# Variants of a minibinder against a Mycobacteriales AAA domain-containing protein

The binder covers a mixed nonpolar and charged surface formed by two helical stretches and a short loop segment of its target, an AAA domain-containing protein from Mycobacteriales. It is a 64-residue minibinder that presents two helices to this surface. All structures and binding outcomes here are predicted rather than measured.

Target sequence: MAFGGTRKKDEIAQLADRVRQPIRNDFRVAVLSLKGGVGKTTVTVGLGSALASLRGDRVIAVDANPDLGTLARRIPAQTASTVRDLLQDEHLERYMDVRKHTSQAPSRLEVLASERDPAISEAFTEDEYLQVIEILENHYNMILTDCGTGLVQSAMAGVMKSATALVLVTSPALDGAQSAVATLDWLVAHGYEQIARETVVVIAASKTRNAPVDVNMLREYFLGRTRAVQIIPYDEHLAIGGFIDLNEMKPATRSAFLELAATMVQPFAIQPPPAYYGGPFGGMPPQGAPMPGAPMQAQPQGVPMQAPQQGPQVPQV

Starting binder sequence: MTKEEKLEFLKELYKANMDAFVKALNEMSANGSATKEEKQFVFDLFDETALAIILTYDKVKALQ

The predicted pose of the binder on its target:
């Protein structure tokens, strides 16, 4: 007990150091869920906030929900601009030209809102989503996409084509767990087995006690199929549906988002100079990661994605 | 069976398969003595059967 606080501080400092690692410029994470109401947008903002608050990099979250996207409601609004307004702007030369379309949280996370006018609200096409990414990658080092629920949205082919990592959000309730398993099955069936293998599953706890599934066994199953599993504990700050602020989270919740951020950064890390295994490496994500339209069966089951190893020759798992 | 009836049957089959999987997970947890090989058999069987059902669903859905 005498060292509990000191241990906690040391662990948090180590997590922060992992989050701050230099990274390549291809950090594009898609945040998915099959079922609404499991905390997908909360995870997007929490992860984005952890990255933006700890790093000097520009971090943006894009709302790719076709209808009633709520991403922008989770931070204080600075603009009414949307992704459609960004695409229609003919003068996007400098960061400040793009910044006019985003709202920025105290964490420095920026958010690009979806269209909210029902008369204009149309789902992203594949090409439109790719155009947004092309614009954003010139100005942001880290891009998060808050995807719509379900896997058959019009933008999903573009999302899967551009994403270099996936986060799959679920809950510990029976229907949430079943939905997450079904999502992984769908990804494998549709040629995304390799990127599914590299996915991070986030189990976002809720106050509802509907757990006829043993969470530890479910976690073991996901670890056999994916890169990592992160549990985000229940937190009233997250549950009330208002603005998300890391400083209002309980310490355990904040630590869980730091752990998630460190997990997401690791495949993108540029190899630290003094810890070379046997060669230079840029920390590149898997170049063979499944993209929309790439069959998962083209890569052997169980072969680690090799692109992230270019600096150190030792696989990172 | 009509196309719609086939698709509904396949949805029900996937649901039943998932329920059996969840039941097996809970039994292995309660047992506490399931070996890694026994767990892996259940995981692999579900992955194979789920994939077969989903692929069949997609094939039927693609018919005119």
């Amino acid at each position: 007990m005498a060292f509990g606080g000191t241990r906690k501080k040391d662990e948090i400092a180590q997590l922060a150091d992992r989050v701050r690692q230099p990274i390549r410029n291809d950090f594009r994470v898609a945040v998915l869920s099959l079922k609404g109401g499991v905390g997908k947008t909360t995870v997007t903002v929490g992860l984005g906030s952890a990255l933006a608050s700890l790093r000097g990099d520009r971090v943006i979250a894009v709302d790719a929900n076709p209808d009633l996207g709520t991403l922008a409601r989770r931070i204080p609004a600075q603009t009414a601009s949307t992704v459609r307004d960004l695409l229609q702007d003919e003068h996007l030369e400098r960061y400040m030209d793009v910044r006019k379309h985003t709202s920025q949280a105290p964490s420095r996370l920026e958010v690009l809102a979806s269209e909210r006018d029902p008369a204009i609200s149309e789902a992203f096409t594949e090409d439109e989503y790719l155009q947004v990414i092309e614009i954003l990658e010139n100005h942001y080092n880290m891009i998060l996409t808050d995807c719509g629920t379900g896997l058959v949205q019009s933008a999903m082919a573009g999302v899967m084509k551009s994403a270099t990592a996936l986060v799959l959000v679920t809950s510990p309730a029976l229907d949430g767990a079943q939905s997450a398993v079904a999502t992984l099955d769908w990804l494998v069936a549709h040629g995304y087995e390799q990127i599914a293998r590299e996915t991070v599953v986030v189990i976002a706890a809720s106050k509802t006690r509907n757990a006829p599934v043993d969470v530890n066994m479910l976690r073991e199953y996901f670890l056999g199929r994916t890169r990592a599993v992160q549990i985000i504990p229940y937190d009233e700050h997250l549950a009330i549906g208002g603005f998300i602020d890391l400083n209002e989270m309980k310490p355990a919740t904040r630590s869980a988002f730091l752990e998630l951020a460190a997990t997401m950064v690791q495949p993108f890390a540029i190899q630290p100079p003094p810890a070379y295994y046997g060669g230079p490496f840029g920390g590149m994500p898997p170049q063979g990661a499944p993209m929309p339209g790439a069959p998962m069966q083209a890569q052997p089951q169980g072969v680690p994605m090799q692109a992230p190893q270019q600096g150190p020759q030792v696989p990172q798992v | 069976m009509t196309k719609e009836e086939k698709l509904e049957f396949l949805k029900e089959l996937y649901k039943a398969n998932m329920d059996a999987f969840v039941k097996a997970l809970n039994e292995m947890s309660a047992n506490g003595s399931a070996t890694k090989e026994e767990k892996q058999f259940v995981f692999d069987l579900f992955d194979e059967t789920a994939l077969a059902i989903i692929l069949t669903y997609d094939k039927v859905k693609a018919l005119q």

On the target, one helical stretch supplies residues from Leu174 to His190, the loop supplies Pro212 to Asp214, and the other helical stretch supplies residues from Met217 to Arg225. Each round alters the running best, initially the starting binder, and is compared with it.

1. L25V+S29A+D47N gives a large predicted loss in binding. In the starting binder, Leu25 lies against target Met217, Ser29 hydrogen-bonds to target Asp214, and Asp47 forms a hydrogen bond with target Tyr221 and a salt bridge with Arg225. The variant cannot be placed reliably on the target, and the loss cannot be assigned to any one change.

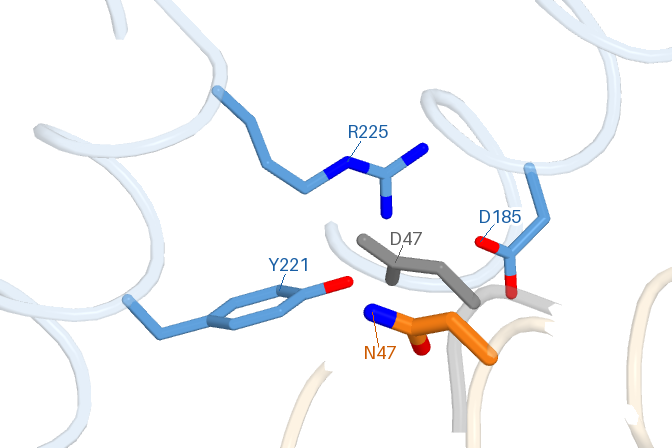
D47N near target Asp185, Tyr221 and Arg225, with the old side chain in gray, the new one in orange and target residues in blue. Each close-up shows one of several predicted models, with close polar atoms joined by dashes; a bond that most other predictions lack is treated as absent in the text.

2. I54R is predicted to impair binding. Ile54, on the binder's second helix, rests against target Asp185 and Ala189, whereas the arginine variant has no dependable placement. Although arginine could in principle pair with Asp185, the result suggests that nonpolar packing suits this position better.

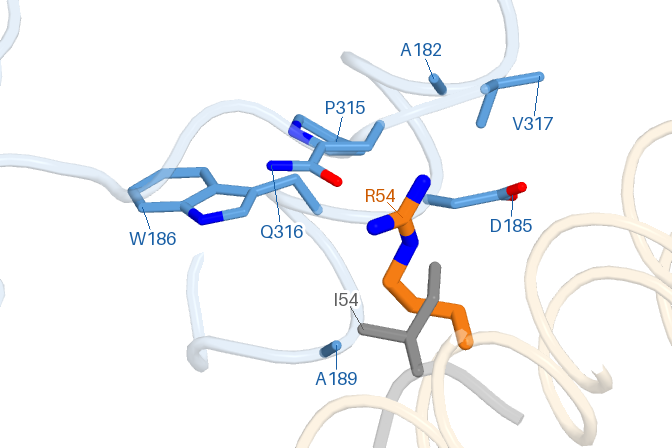
I54R beside target Ala182, Asp185, Trp186 and Ala189.

3. With D47Y, predicted affinity decreases sharply. The new binding geometry is uncertain, but tyrosine cannot reproduce the salt bridge from binder Asp47 to target Arg225. A small acidic side chain appears to suit this site despite the like charge of target Asp185 nearby.

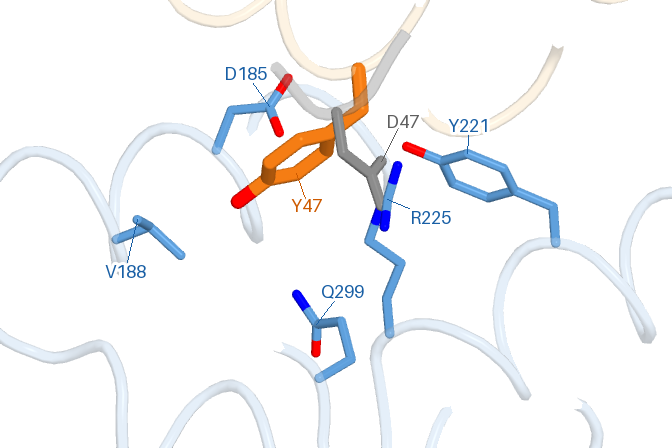
D47Y among target Asp185, Val188, Tyr221 and Arg225.

4. L25M produces a large predicted loss. Leu25, on the binder's first helix, contacts target Met217, and no trustworthy arrangement emerges for the variant. Leucine's branched shape may matter, but the contacts do not explain so large an effect from a conservative change.

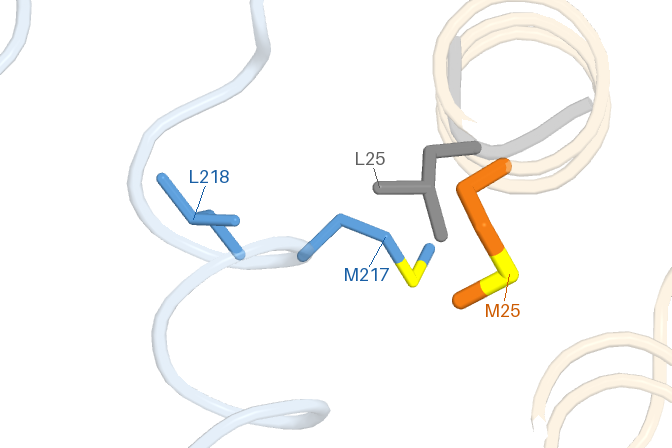
L25M next to target Met217 and Leu218.

5. S29G brings a large predicted gain and becomes the running best. The hydrogen bond from binder Ser29 to target Asp214 disappears, and glycine only grazes Asp214 and Met217. Elsewhere, binder Met18 gains contact with target Ala182, and binder Asn26 with target Val213. Removing the side chain may let the first helix settle more snugly, outweighing the lost bond.

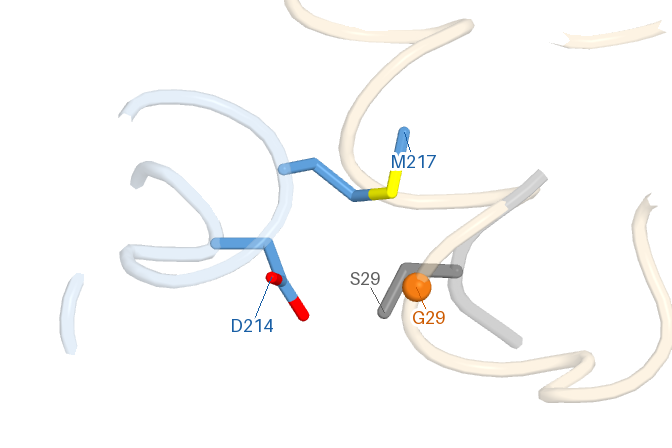
S29G facing target Asp214 and Met217.

6. Predicted affinity decreases with F21V. Valine still touches target Tyr221, as phenylalanine does, and binder Leu25 and Ala50 pick up target Leu218 and Asp185, respectively. However, binder Asn26 loses target Val213, and binder Phe46 loses target Val181 and Asp185. The ring at position 21 may therefore support the packing of other interface residues.

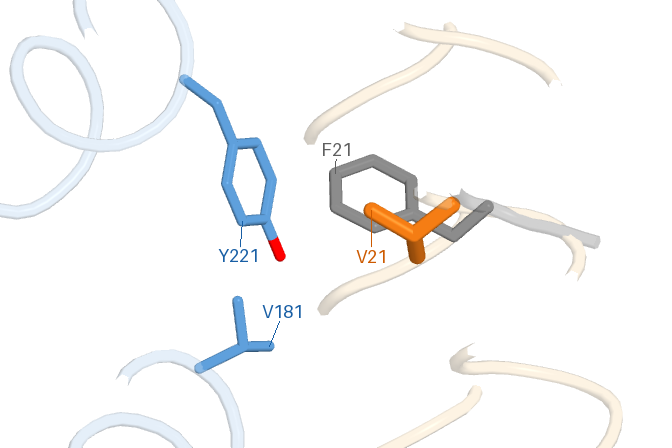
F21V with target Val181 and Tyr221.

7. F46Y is predicted to improve binding and is carried forward. On the binder's second helix, the ring stays against target Val181 and Asp185, gives up its contact with Tyr221 and gains a hydrogen bond to Asp185. The likely benefit is that the hydroxyl offers the carboxylate a polar partner, which phenylalanine cannot do.

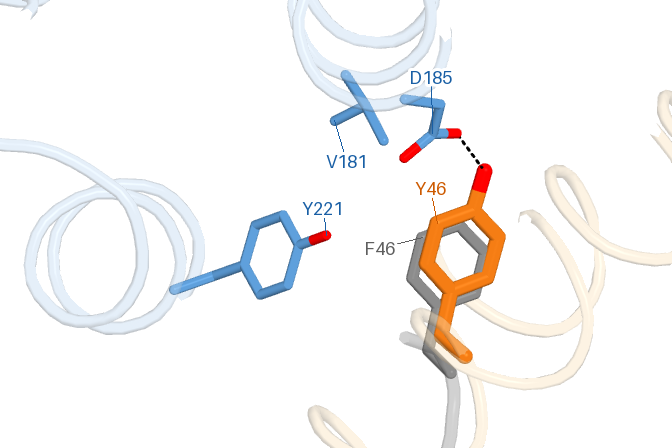
F46Y among target Val181, Asp185 and Tyr221.

8. M18T+L25Y+F43L results in a large predicted loss. In the running best, binder Met18 covers target Gln178, Val181 and Ala182, binder Leu25 meets target Met217, and binder Phe43 spans target Met217, Glu220 and Tyr221. The variant's position on the target is unresolved. Shrinking two packing residues while enlarging a third may spoil the fit, though their effects cannot be separated.

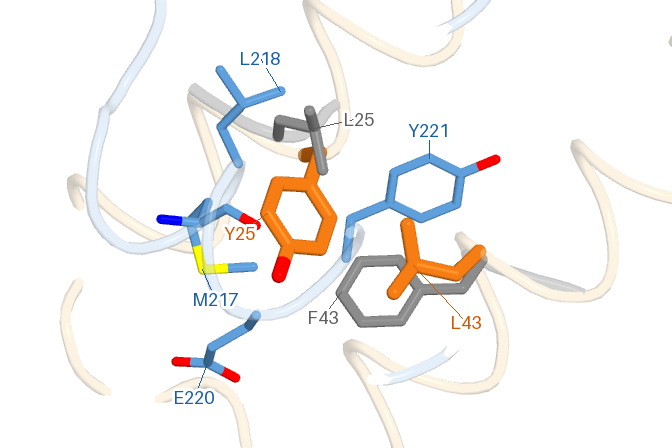
F43L and L25Y near target Met217, Leu218, Glu220 and Tyr221.

9. Y14W+N26L+L51N is predicted to impair binding severely. Before these changes, binder Tyr14 hydrogen-bonds to target Asp185, binder Asn26 bonds to the target backbone at Pro212 and Asp214, and binder Leu51 sits against target Ala189. Leucine's side chain cannot make those backbone bonds, but with three changes and no reliable model of the complex, that is only one possible cause.

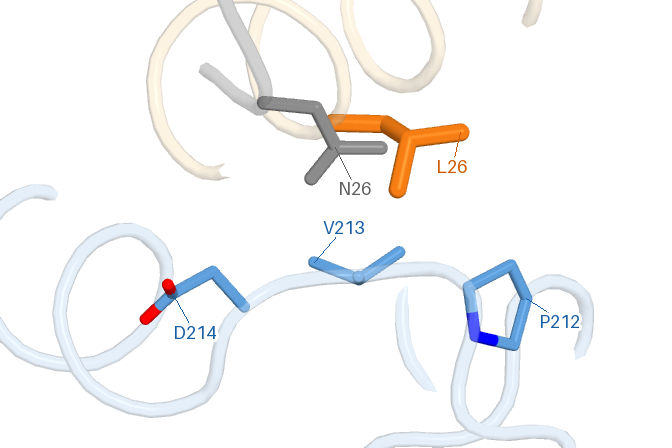
N26L beside target Pro212, Val213 and Asp214.

10. With G29H, predicted affinity decreases steeply. Where glycine makes only a glancing contact, histidine presses against target Asp214 and hydrogen-bonds to it. Serine and histidine both form such a bond and both fare much worse than glycine, which suggests that clearance beside the loop matters more.

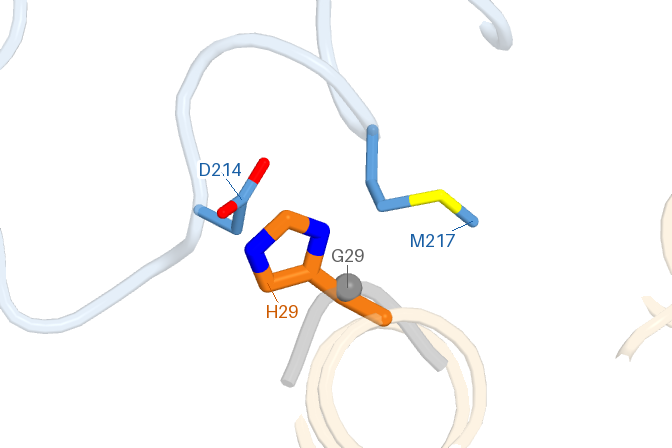
G29H facing target Asp214 and Met217.

11. V22F+K39R+Y46H yields a predicted gain, and all three changes enter the running best. Binder Phe22 retains valine's contacts with target Leu174, Gln178 and Val213 and also reaches Ala177, Val181 and Leu218. Binder Arg39 preserves the salt bridge to target Glu220, and His46 preserves the hydrogen bond to target Asp185. Binder Phe21 and Ala50 also gain contact with target Val181 and Asp185, respectively. Better filling of a largely nonpolar pocket by Phe22 is plausible, but no variant isolates its contribution.

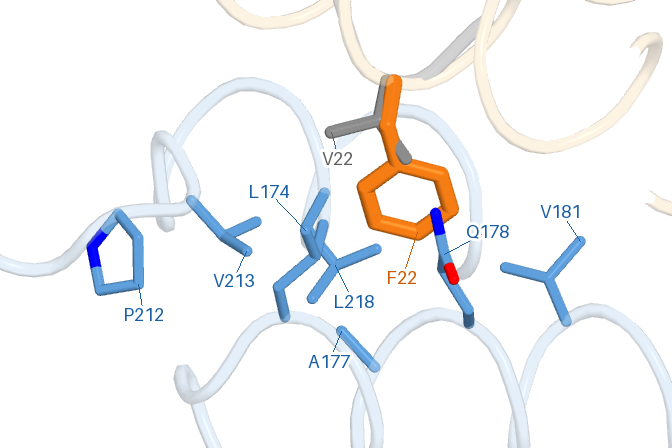
V22F among target Leu174, Ala177, Gln178, Val181, Val213 and Leu218.

12. I54F leaves predicted affinity about the same and is not retained. Phenylalanine keeps isoleucine's contacts with target Asp185 and Ala189 and adds Trp186 and His190, while binder Tyr14 gains packing against target Asp185. The site seems to accept a larger nonpolar residue without rewarding the extra contact.

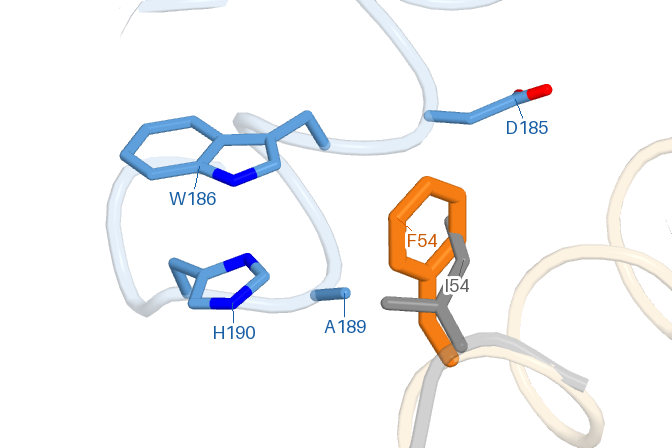
I54F with target Asp185, Trp186, Ala189 and His190.

13. K15H+D47F+I54S leads to a large predicted loss. Neither residue at binder position 15 engages the target consistently. Phe47 lies against target Val188 and Arg225 but lacks aspartate's salt bridge and hydrogen bond, and Ser54 scarcely reaches target Ala189. Target Arg225 instead pairs with binder Asp44 and the Phe43 backbone, while binder Asn26 loses its bond to target Pro212. The outcome agrees with rounds 2 and 3 without singling out either position.

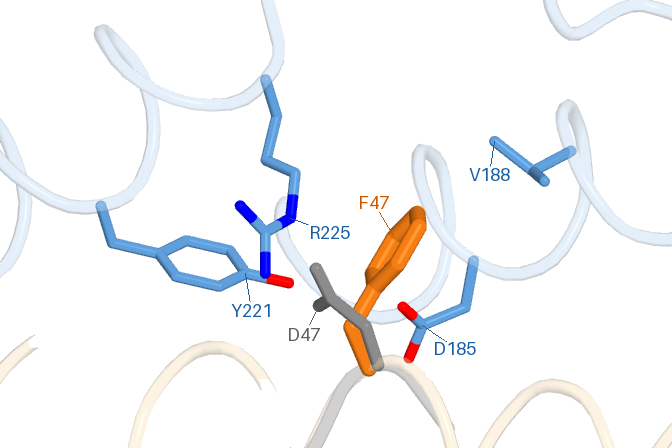
D47F near target Asp185, Val188, Tyr221 and Arg225.

14. K15Q makes no appreciable difference to predicted binding, so the running best stands. Glutamine hydrogen-bonds to target Gln178, whereas lysine has no persistent partner. The new bond may do little more than replace bonds to water.

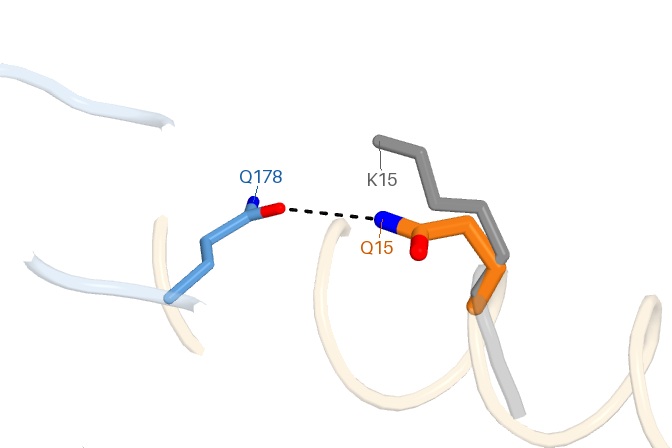
K15Q beside target Gln178.

15. Y14R+F21V+L55F is predicted to impair binding greatly. Binder Arg14 forms a salt bridge with target Asp185 in place of tyrosine's hydrogen bond but loses Ala182. Val21 lacks phenylalanine's contacts with target Val181 and Tyr221, while Phe55 sits more fully against target Ala189 than leucine does. The binder shifts, and its Phe43 loses target Met217. Round 6 suggests that F21V contributes, but the other changes may as well.

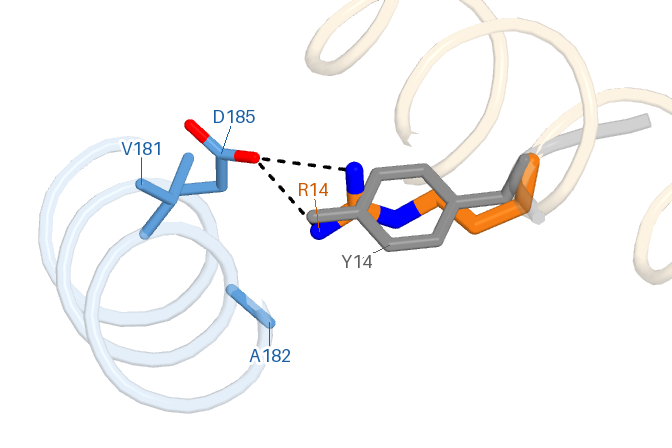
Y14R with target Val181, Ala182 and Asp185.

16. K15Y+F21I+F22H gives a large predicted loss. Binder Tyr15 only brushes the target, Ile21 makes no lasting contact, and His22 keeps just target Leu174 and Gln178 from the pocket that phenylalanine occupies. Binder Phe43 and Asp47 also lose packing against target Met217 and Tyr221, respectively. Reduced nonpolar contact at positions 21 and 22 is a likely cause, although the changes are not tested separately.

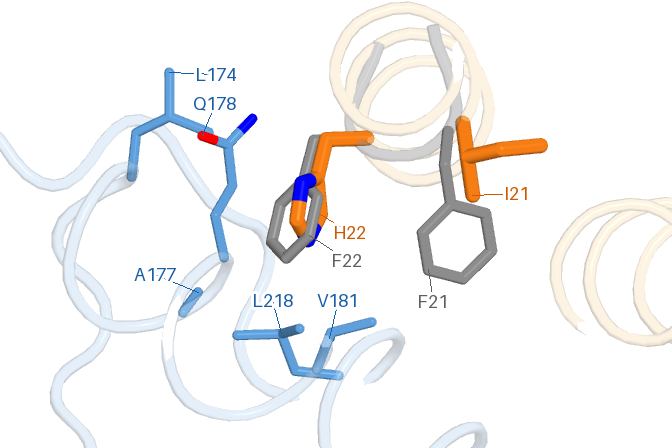
F22H and F21I near target Leu174, Ala177, Gln178, Val181 and Leu218.

The best design overall is that of round 11. It differs from the start by V22F+S29G+K39R+F46H and shows a large predicted gain over it, with a confidently modelled interface.

Final binder sequence: MTKEEKLEFLKELYKANMDAFFKALNEMGANGSATKEERQFVFDLHDETALAIILTYDKVKALQ

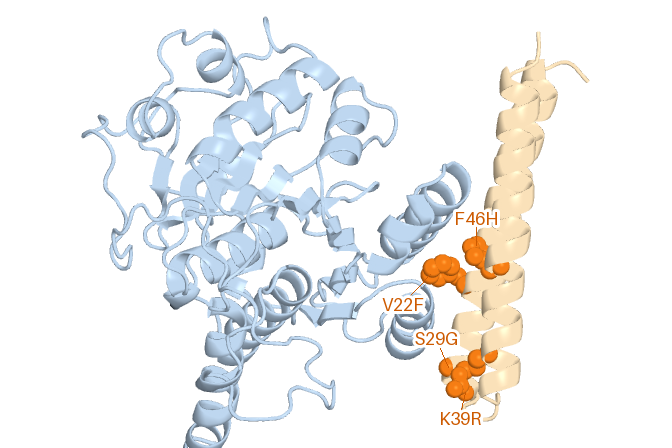
The final complex, with the target in pale blue, the binder in pale orange and the side chains that differ from the start as orange spheres.

Against this target, the predictions favor a nonpolar core in which binder Met18, Phe21, Phe22, Leu25 and Phe43 cover target Leu174, Val181, Met217, Leu218 and Tyr221. Single changes support phenylalanine at 21 and leucine at 25, whereas the evidence for the others comes from contacts and combined changes. Binder position 29 does best as glycine, and position 54 suits a nonpolar residue, either isoleucine or phenylalanine.

Around this core, the predictions favor binder Asp47 opposite target Tyr221 and Arg225, and a hydrogen-bonding ring, tyrosine or histidine, at binder position 46 opposite target Asp185. The best design also keeps Asn26 on the target's loop backbone and a basic residue at 39 beside target Glu220. The changes to avoid are a side chain at 29, a small branched residue at 21, replacement of Leu25, an aromatic residue at 47 and arginine at 54. Extra contacts alone, as at binder positions 15 and 54, need not raise predicted affinity.